# An antibody Fv against an AlpA family transcriptional regulator

The target was an AlpA family transcriptional regulator from Burkholderiales, possibly a single domain of it.

Target sequence: MDAQTQAPALHLAHTAKPVTPRDRLIRLPQVVAVVNFQKSTIYGWIKEGKFPRPIQIGRMSAWPESAVHQWVQDRIQEAQQ

Starting Fv: VH: QVQLVQSGAEVKKPGSSVKVSCKASGGTFSNYRWSWVRQAPGQGLEWMGWIIPILDMINYAQKFQGRVIITADESSNTAYMELNSLKSEDTAVYYCAKRDSPLGQIGPPELYEDREIWGQGTMVTVSS VL: DIVLTQTPLSLPVSLGDQASISCRSSQSLLDDMGDSLLHWYLQKPGQSPKLLIYKASNRASGVPDRFSGSGSGTDFTLKISRVEAEDLGVYFCSQRVDPSSWTFGAGTKLELK

Computed backbone of the complex, before any changes:
């Protein structure tokens, strides 16, 4: 995964006061660091519908940080059973 | 089923501004991408910008940079597009659209990415 | 700027004909996962556009299987194996590869001879 690829955005602007907590995007190297599995495994899981789908910002895939962490928590909970 | 309902038609003078609303009838609001697209009479489609409220992210088409303001109000489940310094060339039908899947959803893409919901359109006429 | 060129701009047909519409992009539409970010819409008179095909070849929900999309990178085709009256209207291709630009082709009007 080329870490030089940049999520494209012209600017960030605030919406009206949010009623839900804000989230942020993380890119594949950060996803790999959180889940500790190789890129090919993560992409395979996405194709099988077993991992959060990225959003496309231009050509770049990015993930909501909360979704990746929730996936980890769900896997931990399954292991305790 | 979710519907997008836009505000009614408007007639404006050159140099004024218009603000079009787009209200979703249900669903979650903040974790979707909302887009604005316009269509001049007899012409094709022209994207104006999008907003993703949960990320505090907005992008504007270069043509409209500086003239368009896109906002969202989560409490009323409504997105807005304001176009300033109107010209006769801005006469068009203005559409809002959103994807019918939340960000970060787990599952096969055909269940989520194949739905896109468009509003009915808002005719804005700019004439002197 | 990514330019989408549709051909033909007008496509007269008889009901039951096959129809083929081309969309050519000035730049590759591949994303970092290998998908082509090219989409097809149908707009009937007086209606908003409706998504027909996403990511070059995937039919949107409720789209009949007589519609098919093909192509990758820069050259894309929409085919209708047997045109029905409900298929008449204007077809647009679109791309979202540039995050500050969601652009559309000029449109192809599918109409009766």
């Amino acid at each position: 995964m080329d870490a030089q690829t940049q999520a494209p955005a012209l600017h960030l602007a605030h919406t009206a006061k949010p009623v839900t907590p804000r989230d942020r995007l993380i890119r594949l190297p950060q996803v790999v660091a959180v889940v500790n599995f190789q890129k090919s495994t993560i992409y395979g899981w996405i194709k099988e519908g077993k991992f959060p789908r990225p959003i496309q910002i231009g050509r770049m895939s990015a993930w909501p940080e909360s979704a990746v962490h929730q996936w980890v928590q769900d896997r931990i909970q399954e292991a305790q059973q | 089923q979710v519907q997008l309902v836009q505000s009614g038609a408007e007639v404006k003078k050159p140099g004024s501004s218009v603000k079009v609303s787009c209200k979703a009838s249900g669903g979650t609001f903040s974790n979707y991408r909302w887009s604005w697209v316009r269509q001049a009479p007899g012409q094709g489609l022209e994207w104006m910008g999008w907003i993703i409220p949960i990320l505090d992210m907005i992008n504007y088409a270069q043509k409209f940079q500086g003239r368009v303001i896109i906002t969202a109000d989560e409490s009323s489940n409504t997105a807005y597009m304001e176009l300033n310094s109107l010209k006769s060339e801005d006469t068009a039908v203005y559409y809002c659209a959103k994807r019918d899947s939340p960000l970060g959803q787990i599952g096969p893409p055909e269940l989520y990415e194949d739905r896109e919901i468009w509003g009915q359109g808002t005719m804005v006429t700019v004439s002197s | 700027d990514i330019v989408l060129t549709q051909t033909p701009l007008s496509l007269p047909v008889s009901l039951g004909d096959q129809a083929s519409i081309s969309c050519r992009s000035s730049q590759s539409l591949l994303d970092d996962m290998g998908d082509s970010l090219l989409h097809w819409y149908l707009q009937k008179p007086g209606q908003s556009p409706k998504l027909l095909i996403y990511k070059a070849s995937n039919r949107a929900s409720g789209v009949p299987d007589r519609f098919s999309g093909s192509g990758s990178g820069t050259d894309f085709t929409l085919k209708i194996s047997r045109v029905e009256a409900e298929d008449l209207g204007v077809y647009f291709c679109s791309q979202r590869v540039d995050p500050s630009s969601w652009t559309f082709g000029a449109g192809t009007k599918l109409e009766l001879k």

Residues are numbered sequentially along each chain, not by an antibody convention. Every structure and effect on binding described here was a computed estimate, and none was measured.

The starting design lay along the target segment from Lys50 to Pro64. In CDR-H3, VH Ile106 rested against target Lys50, Phe51 and Pro52, while VH Gln105 and Gly107 made backbone hydrogen bonds to target Arg53. CDR-H2 covered target Ile55 and Ile57 on the adjoining strand. CDR-L1 and CDR-L3 gathered around target Arg59, and VL Met33 reached the helix bearing target Tyr43. Each trial mutated the best design so far, called the parent sequence.

## The loops around target Ile55 and Arg59

The first trial, VH p.Leu103Met, produced unaltered predicted binding. The pose shifted, but methionine lay against target Ile55 and Pro64 just as leucine had, suggesting that either hydrophobic side chain could serve. The parent sequence was kept.

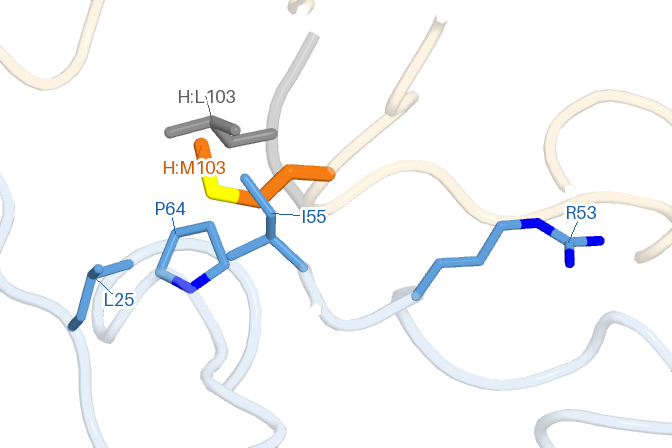
VH p.Leu103Met near target Ile55 and Pro64, with the old side chain gray, the new one orange and target residues blue. Dashes in these pictures mark polar contacts in a single prediction; the text follows the consensus of the predictions, so the two can differ.

Carrying VL p.Ser100Thr, the binder formed a modelled interaction that matched that of the parent sequence. Neither residue at this CDR-L3 position touched the target consistently, so the extra methyl group apparently had little to act on, although the pose moved. Serine stayed.

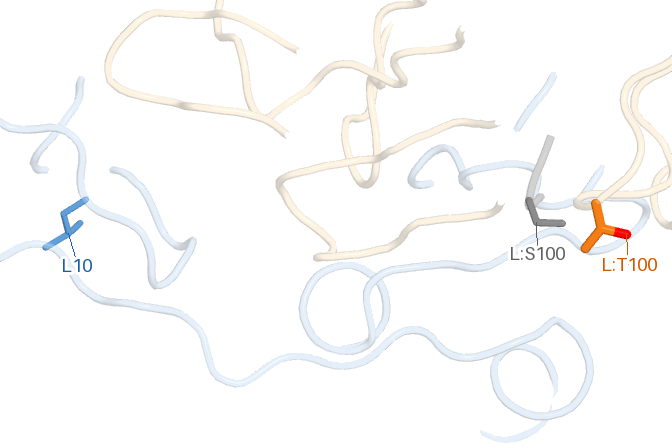
VL p.Ser100Thr, shown with target Leu10.

The interaction of the VL p.Ser28Asn variant gained predicted strength over the parent sequence. Asparagine kept the backbone hydrogen bond that serine had made to target Arg59, so the local contacts did not explain the gain. The pose shifted, bringing VH Tyr32 against target Ile55 and VL Met33 against target Ser61, which may have contributed. This variant became the parent sequence.

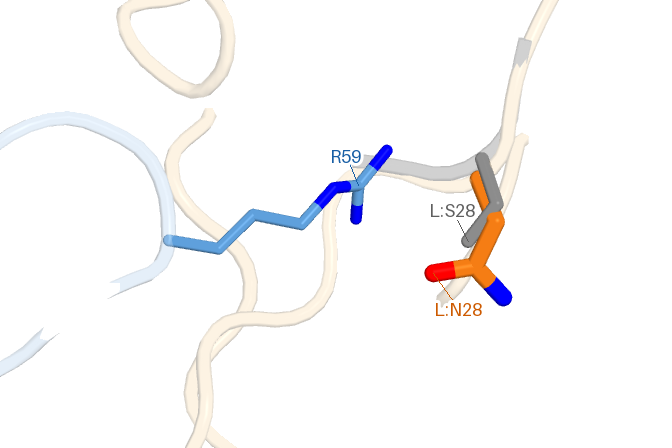
VL p.Ser28Asn beside target Arg59, with the old binder laid onto the new pose.

## CDR-H3 and the light-chain loops

What VH p.Pro102Phe + p.Ile106Val produced was essentially unchanged computed binding. Phenylalanine only grazed target Arg53, as proline had, and the shorter valine still covered target Lys50, Phe51 and Pro52. VH Gly107 gained a backbone hydrogen bond with target Gly49, while VH Tyr32 left target Ile55. Neither mutation was retained.

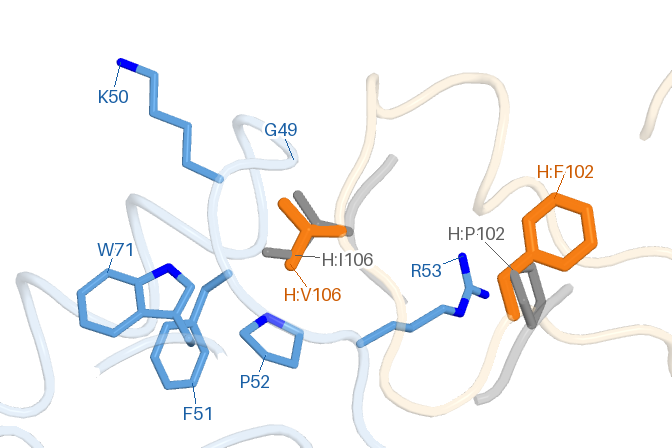
VH p.Pro102Phe + p.Ile106Val beside the target stretch from Gly49 to Arg53.

With VH p.Ser101Val + VL p.Asp32Glu, the binder was predicted to interact more strongly than the parent sequence. VH Ser101 had merely brushed target Arg53, whereas valine set a branched hydrocarbon against target Ile55. VL Glu32 preserved the aspartate's contact with target Met60 and its bonds to the backbone of target Arg59 and Ser61. It gave up the Ser61 side chain but added a salt bridge with target Arg27 and a backbone hydrogen bond to target Tyr43.

Nearby, VH Leu55 joined the cover over target Ile55 as VH Tyr32 withdrew, and VH Pro102 and Gly107 engaged target Arg53. Both better hydrophobic burial and the glutamate's longer reach were plausible causes, and the trial could not separate them. Both mutations entered the parent sequence.

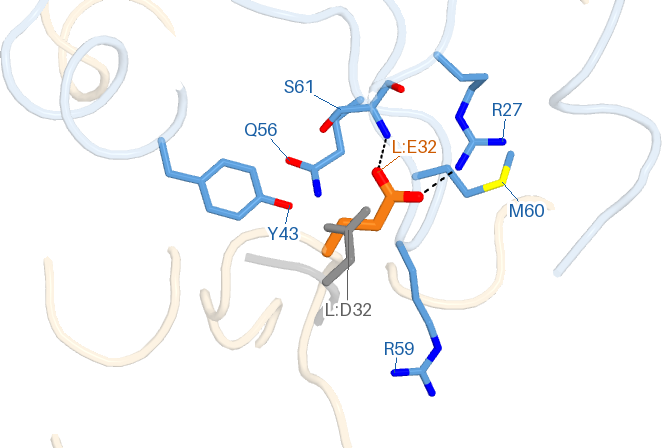
VL p.Asp32Glu among target Arg27, Tyr43, Arg59, Met60 and Ser61.

The VH p.Glu110Gly + VL p.Pro99Lys variant lost predicted strength against the parent sequence. VL Lys99 kept the proline's contact with target Ile57 but not with Gly58. VH Glu110 had made no lasting contact, and glycine only skimmed target Arg53. VH Pro109 moved from target Arg53 to Lys47, while VH Glu113 formed a salt bridge with Arg53. Adding a glycine and removing a proline could each have loosened a loop, and both were discarded.

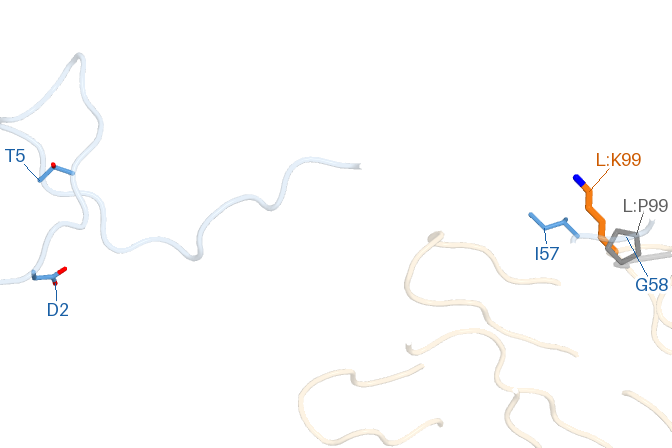
VL p.Pro99Lys beside target Ile57 and Gly58.

VH p.Tyr112Phe left predicted binding about where it was. Either ring lay against target Arg53, so the tyrosine hydroxyl seemed dispensable. The salt bridge from VH Glu113 to that arginine appeared again, and VH Pro109 reached target Lys47, without evident benefit. The parent sequence stood.

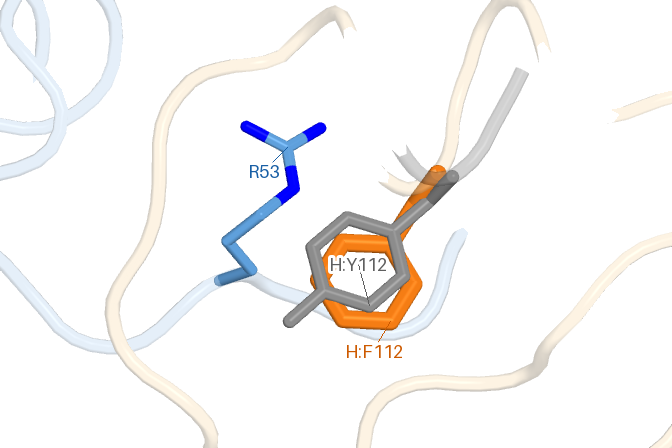
VH p.Tyr112Phe beside target Arg53.

Carrying VH p.Ile106Phe, the binder formed a computed interaction on a par with that of the parent sequence. The ring covered target Lys50, Phe51 and Pro52, like isoleucine, and extended to Trp71. Elsewhere, VH Asp56 bonded to target Thr15 and VL Leu37 lost target Gln56. The patch seemed to accept hydrophobic residues of several sizes without rewarding bulk, and isoleucine stayed.

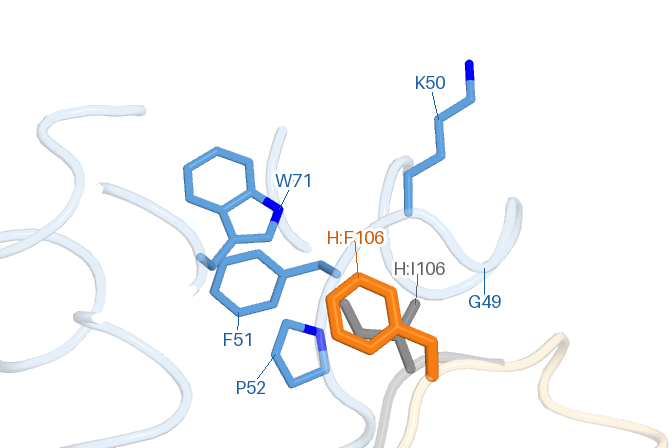
VH p.Ile106Phe with target Lys50, Phe51, Pro52 and Trp71.

## The tip of CDR-H3 and its neighbors

The VH p.Gly104Arg + VH p.Gly107Leu + VL p.Val97Ile variant lost a great deal of predicted strength. VH Gly104 had sat lightly by target Pro52, Arg53, Pro64 and Ala67. Arginine instead formed a salt bridge with target Asp23 and a hydrogen bond with target Ser66. VH Leu107 lacked the glycine's backbone bond to target Arg53, while VL Ile97 held target Arg59 as valine had.

In the shifted pose, VH Val101 left target Ile55, and VH Pro102 and Gln105 lost their hold on target Arg53. The glycines may have let CDR-H3 fit closely, although no single mutation could be blamed. All were dropped.

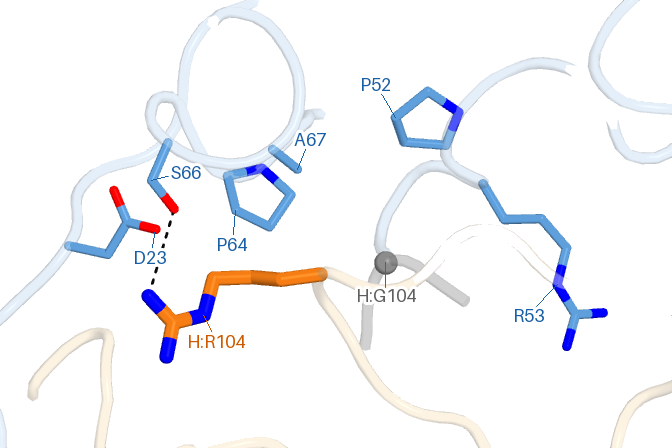
VH p.Gly104Arg with target Asp23, Pro52, Arg53, Pro64, Ser66 and Ala67.

What VH p.Leu55Ile + p.Asn59Thr produced was no clear change in modelled binding. In CDR-H2, isoleucine stayed on target Ile55 and exchanged target Leu25 for Leu10, while VH position 59 made no stable contact in either form. VH Ile52 and Leu103 gained hydrophobic contacts, but VH Pro109 left target Arg53. The parent sequence was kept.

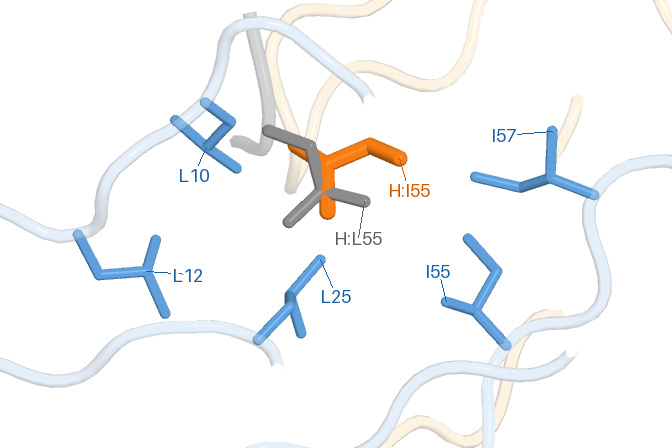
VH p.Leu55Ile with target Leu10, Leu25 and Ile55.

With VH p.Gly104Tyr alone, the predicted interaction was weaker than that of the parent sequence. Where glycine had made only glancing contact, tyrosine lay against target Pro52, Ala67, Gln70 and Trp71 and hydrogen-bonded to target Asp74. Yet the pose shifted: VH Leu55 and Val101 came off target Ile55, though VH Tyr32 moved onto it, and VH Pro102 left target Arg53. The latter loss and that of Val101 had also accompanied arginine, suggesting that a large side chain here displaced the loop from more useful contacts. Glycine was retained.

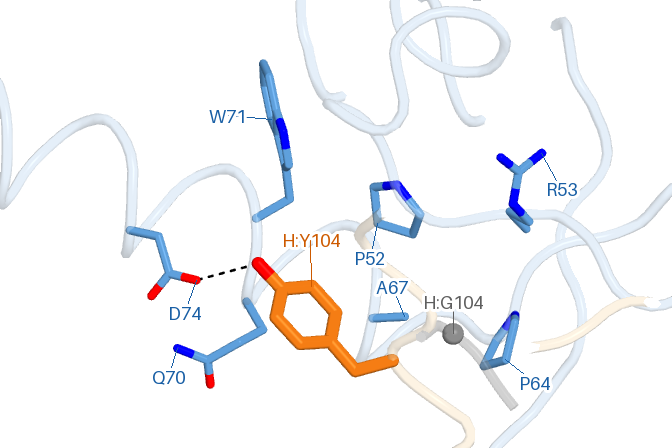
VH p.Gly104Tyr with target Pro52, Ala67, Gln70, Trp71 and Asp74.

## The Arg53 flank and the light-chain surface

The VH p.Tyr112Phe + VL p.Pro99Lys variant kept the predicted strength of the parent sequence. The ring stayed on target Arg53, joined by the VH Glu113 salt bridge, and lysine again touched target Ile57 but not Gly58. Since lysine was tolerated here, the earlier loss more likely involved VH p.Glu110Gly, which was never tried alone. The parent sequence did not change.

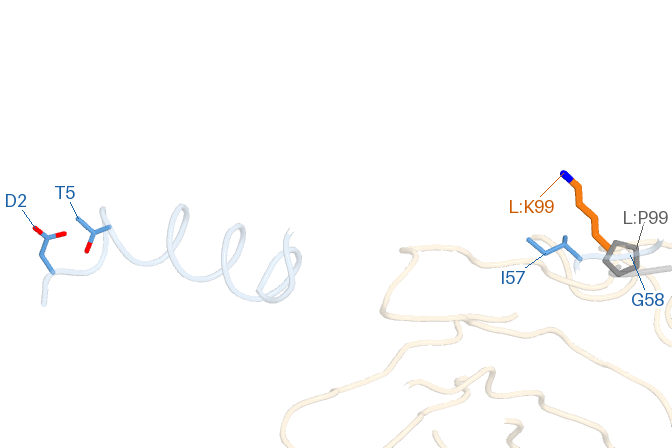
VL p.Pro99Lys with target Ile57 and Gly58.

VH p.Tyr112Phe + VL p.Met33Phe + VL p.Ser36Asn produced tighter predicted binding. VL Met33 had rested on target Tyr43, Ile46 and Trp63. Phenylalanine kept these partners and also reached target Leu28 and Lys39, while neighboring VL Glu32 gained a backbone hydrogen bond to Lys39. VL position 36 had no lasting contact before or after. VH Phe112 stayed on target Arg53, again with the VH Glu113 salt bridge.

Because the VH mutation had been neutral alone, a broad aromatic ring filling this largely hydrophobic patch was the likeliest explanation, though VL Phe33 was not isolated. All three mutations passed into the parent sequence.

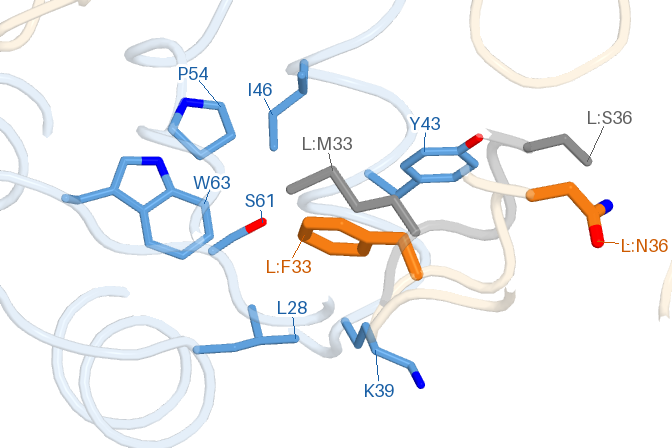
VL p.Met33Phe + p.Ser36Asn with target Leu28, Lys39, Tyr43, Ile46 and Trp63.

Carrying VH p.Val101Ala + VL p.Asn28Gly + VL p.Arg96Lys, the binder formed a weaker modelled interaction than the parent sequence. Alanine no longer reached target Ile55. VL Asn28 had by then acquired a side-chain hydrogen bond to target Arg59, and glycine kept only the backbone bond. VL Lys96, like arginine, just brushed target Gly58. As the pose shifted, VH Leu55 left target Ile55, and VH Gly107 and Pro109 left target Arg53. Shortening the two contacting side chains probably mattered, in unknown shares, and the variant was set aside.

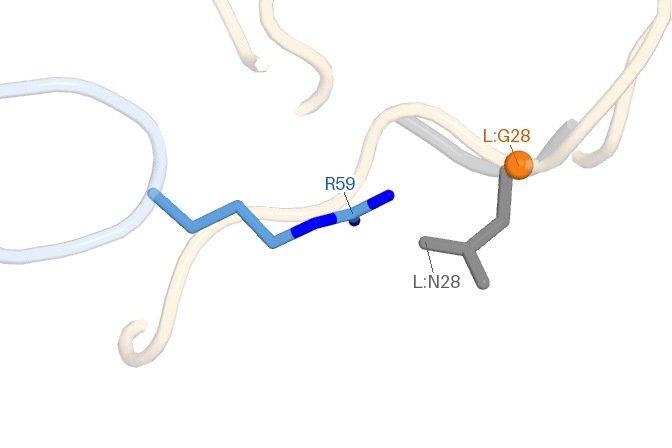
VL p.Asn28Gly beside target Arg59.

The VH p.Gly104Tyr + VL p.Leu37Tyr + VL p.Arg96Pro variant fell far below the parent sequence in predicted strength. The complex could not be placed reliably, so no new contacts could be assigned. The mutations removed the small residue near target Pro52, the leucine against target Gln56 and the arginine near target Gly58. VH Tyr104 had already been unfavorable alone, and proline might also have distorted CDR-L3. None was kept.

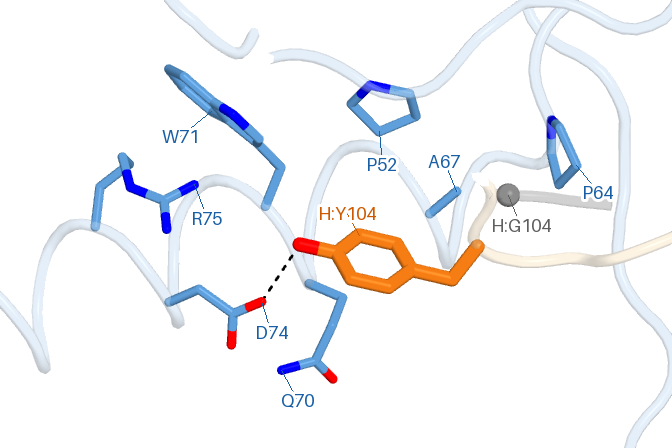
VH p.Gly104Tyr with target Pro52, Pro64, Ala67 and Trp71.

What VL p.Pro99Asp produced was weaker computed binding. Proline had lain against target Ile57 and Gly58, whereas aspartate hydrogen-bonded to the backbone of target Gln56 in a different pose. Proline and lysine both offer hydrocarbon to Ile57, which the short, charged aspartate presumably could not supply. Proline stayed.

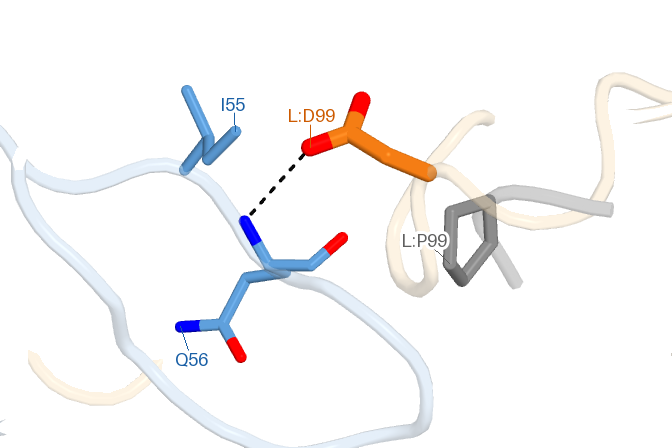
VL p.Pro99Asp with target Ile55 and Gln56, the old binder laid onto the new pose.

## The assembled interface

The best design carried VH p.Ser101Val + p.Tyr112Phe and VL p.Ser28Asn + p.Asp32Glu + p.Met33Phe + p.Ser36Asn. It was predicted to bind far better than the starting design, with moderate confidence in the modelled interface.

Final Fv: VH: QVQLVQSGAEVKKPGSSVKVSCKASGGTFSNYRWSWVRQAPGQGLEWMGWIIPILDMINYAQKFQGRVIITADESSNTAYMELNSLKSEDTAVYYCAKRDVPLGQIGPPELFEDREIWGQGTMVTVSS VL: DIVLTQTPLSLPVSLGDQASISCRSSQNLLDEFGDNLLHWYLQKPGQSPKLLIYKASNRASGVPDRFSGSGSGTDFTLKISRVEAEDLGVYFCSQRVDPSSWTFGAGTKLELK

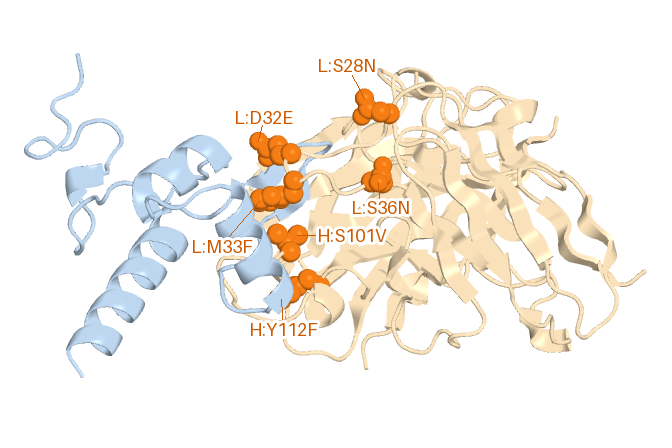
The final complex, with the target pale blue, the binder pale orange and side chains that differ from the start as orange spheres.

On the VH side, the predictions favored hydrophobic cover for target Ile55 from Val101 and Leu55, and a nonpolar residue of flexible size at position 106. Target Arg53 was held by the backbone of VH Gln105 and Gly107, prolines at 102 and 109, an aromatic ring at 112 and the charge of Glu113.

On the VL side, they favored asparagine at 28 and backbone hydrogen bonds around target Arg59, with a side chain at 99 able to lie against target Ile57. Glutamate at 32 and phenylalanine at 33, facing the patch around target Leu28, Tyr43 and Trp63, were favored as parts of combined mutations.

The predictions argued against bulk at VH Gly104 and aspartate at VL 99, and less directly against replacing VH Gly107 or Glu110 or shortening VH Val101 and VL Asn28. New salt bridges and hydrogen bonds did not compensate when the binder slipped from target Arg53 and Ile55.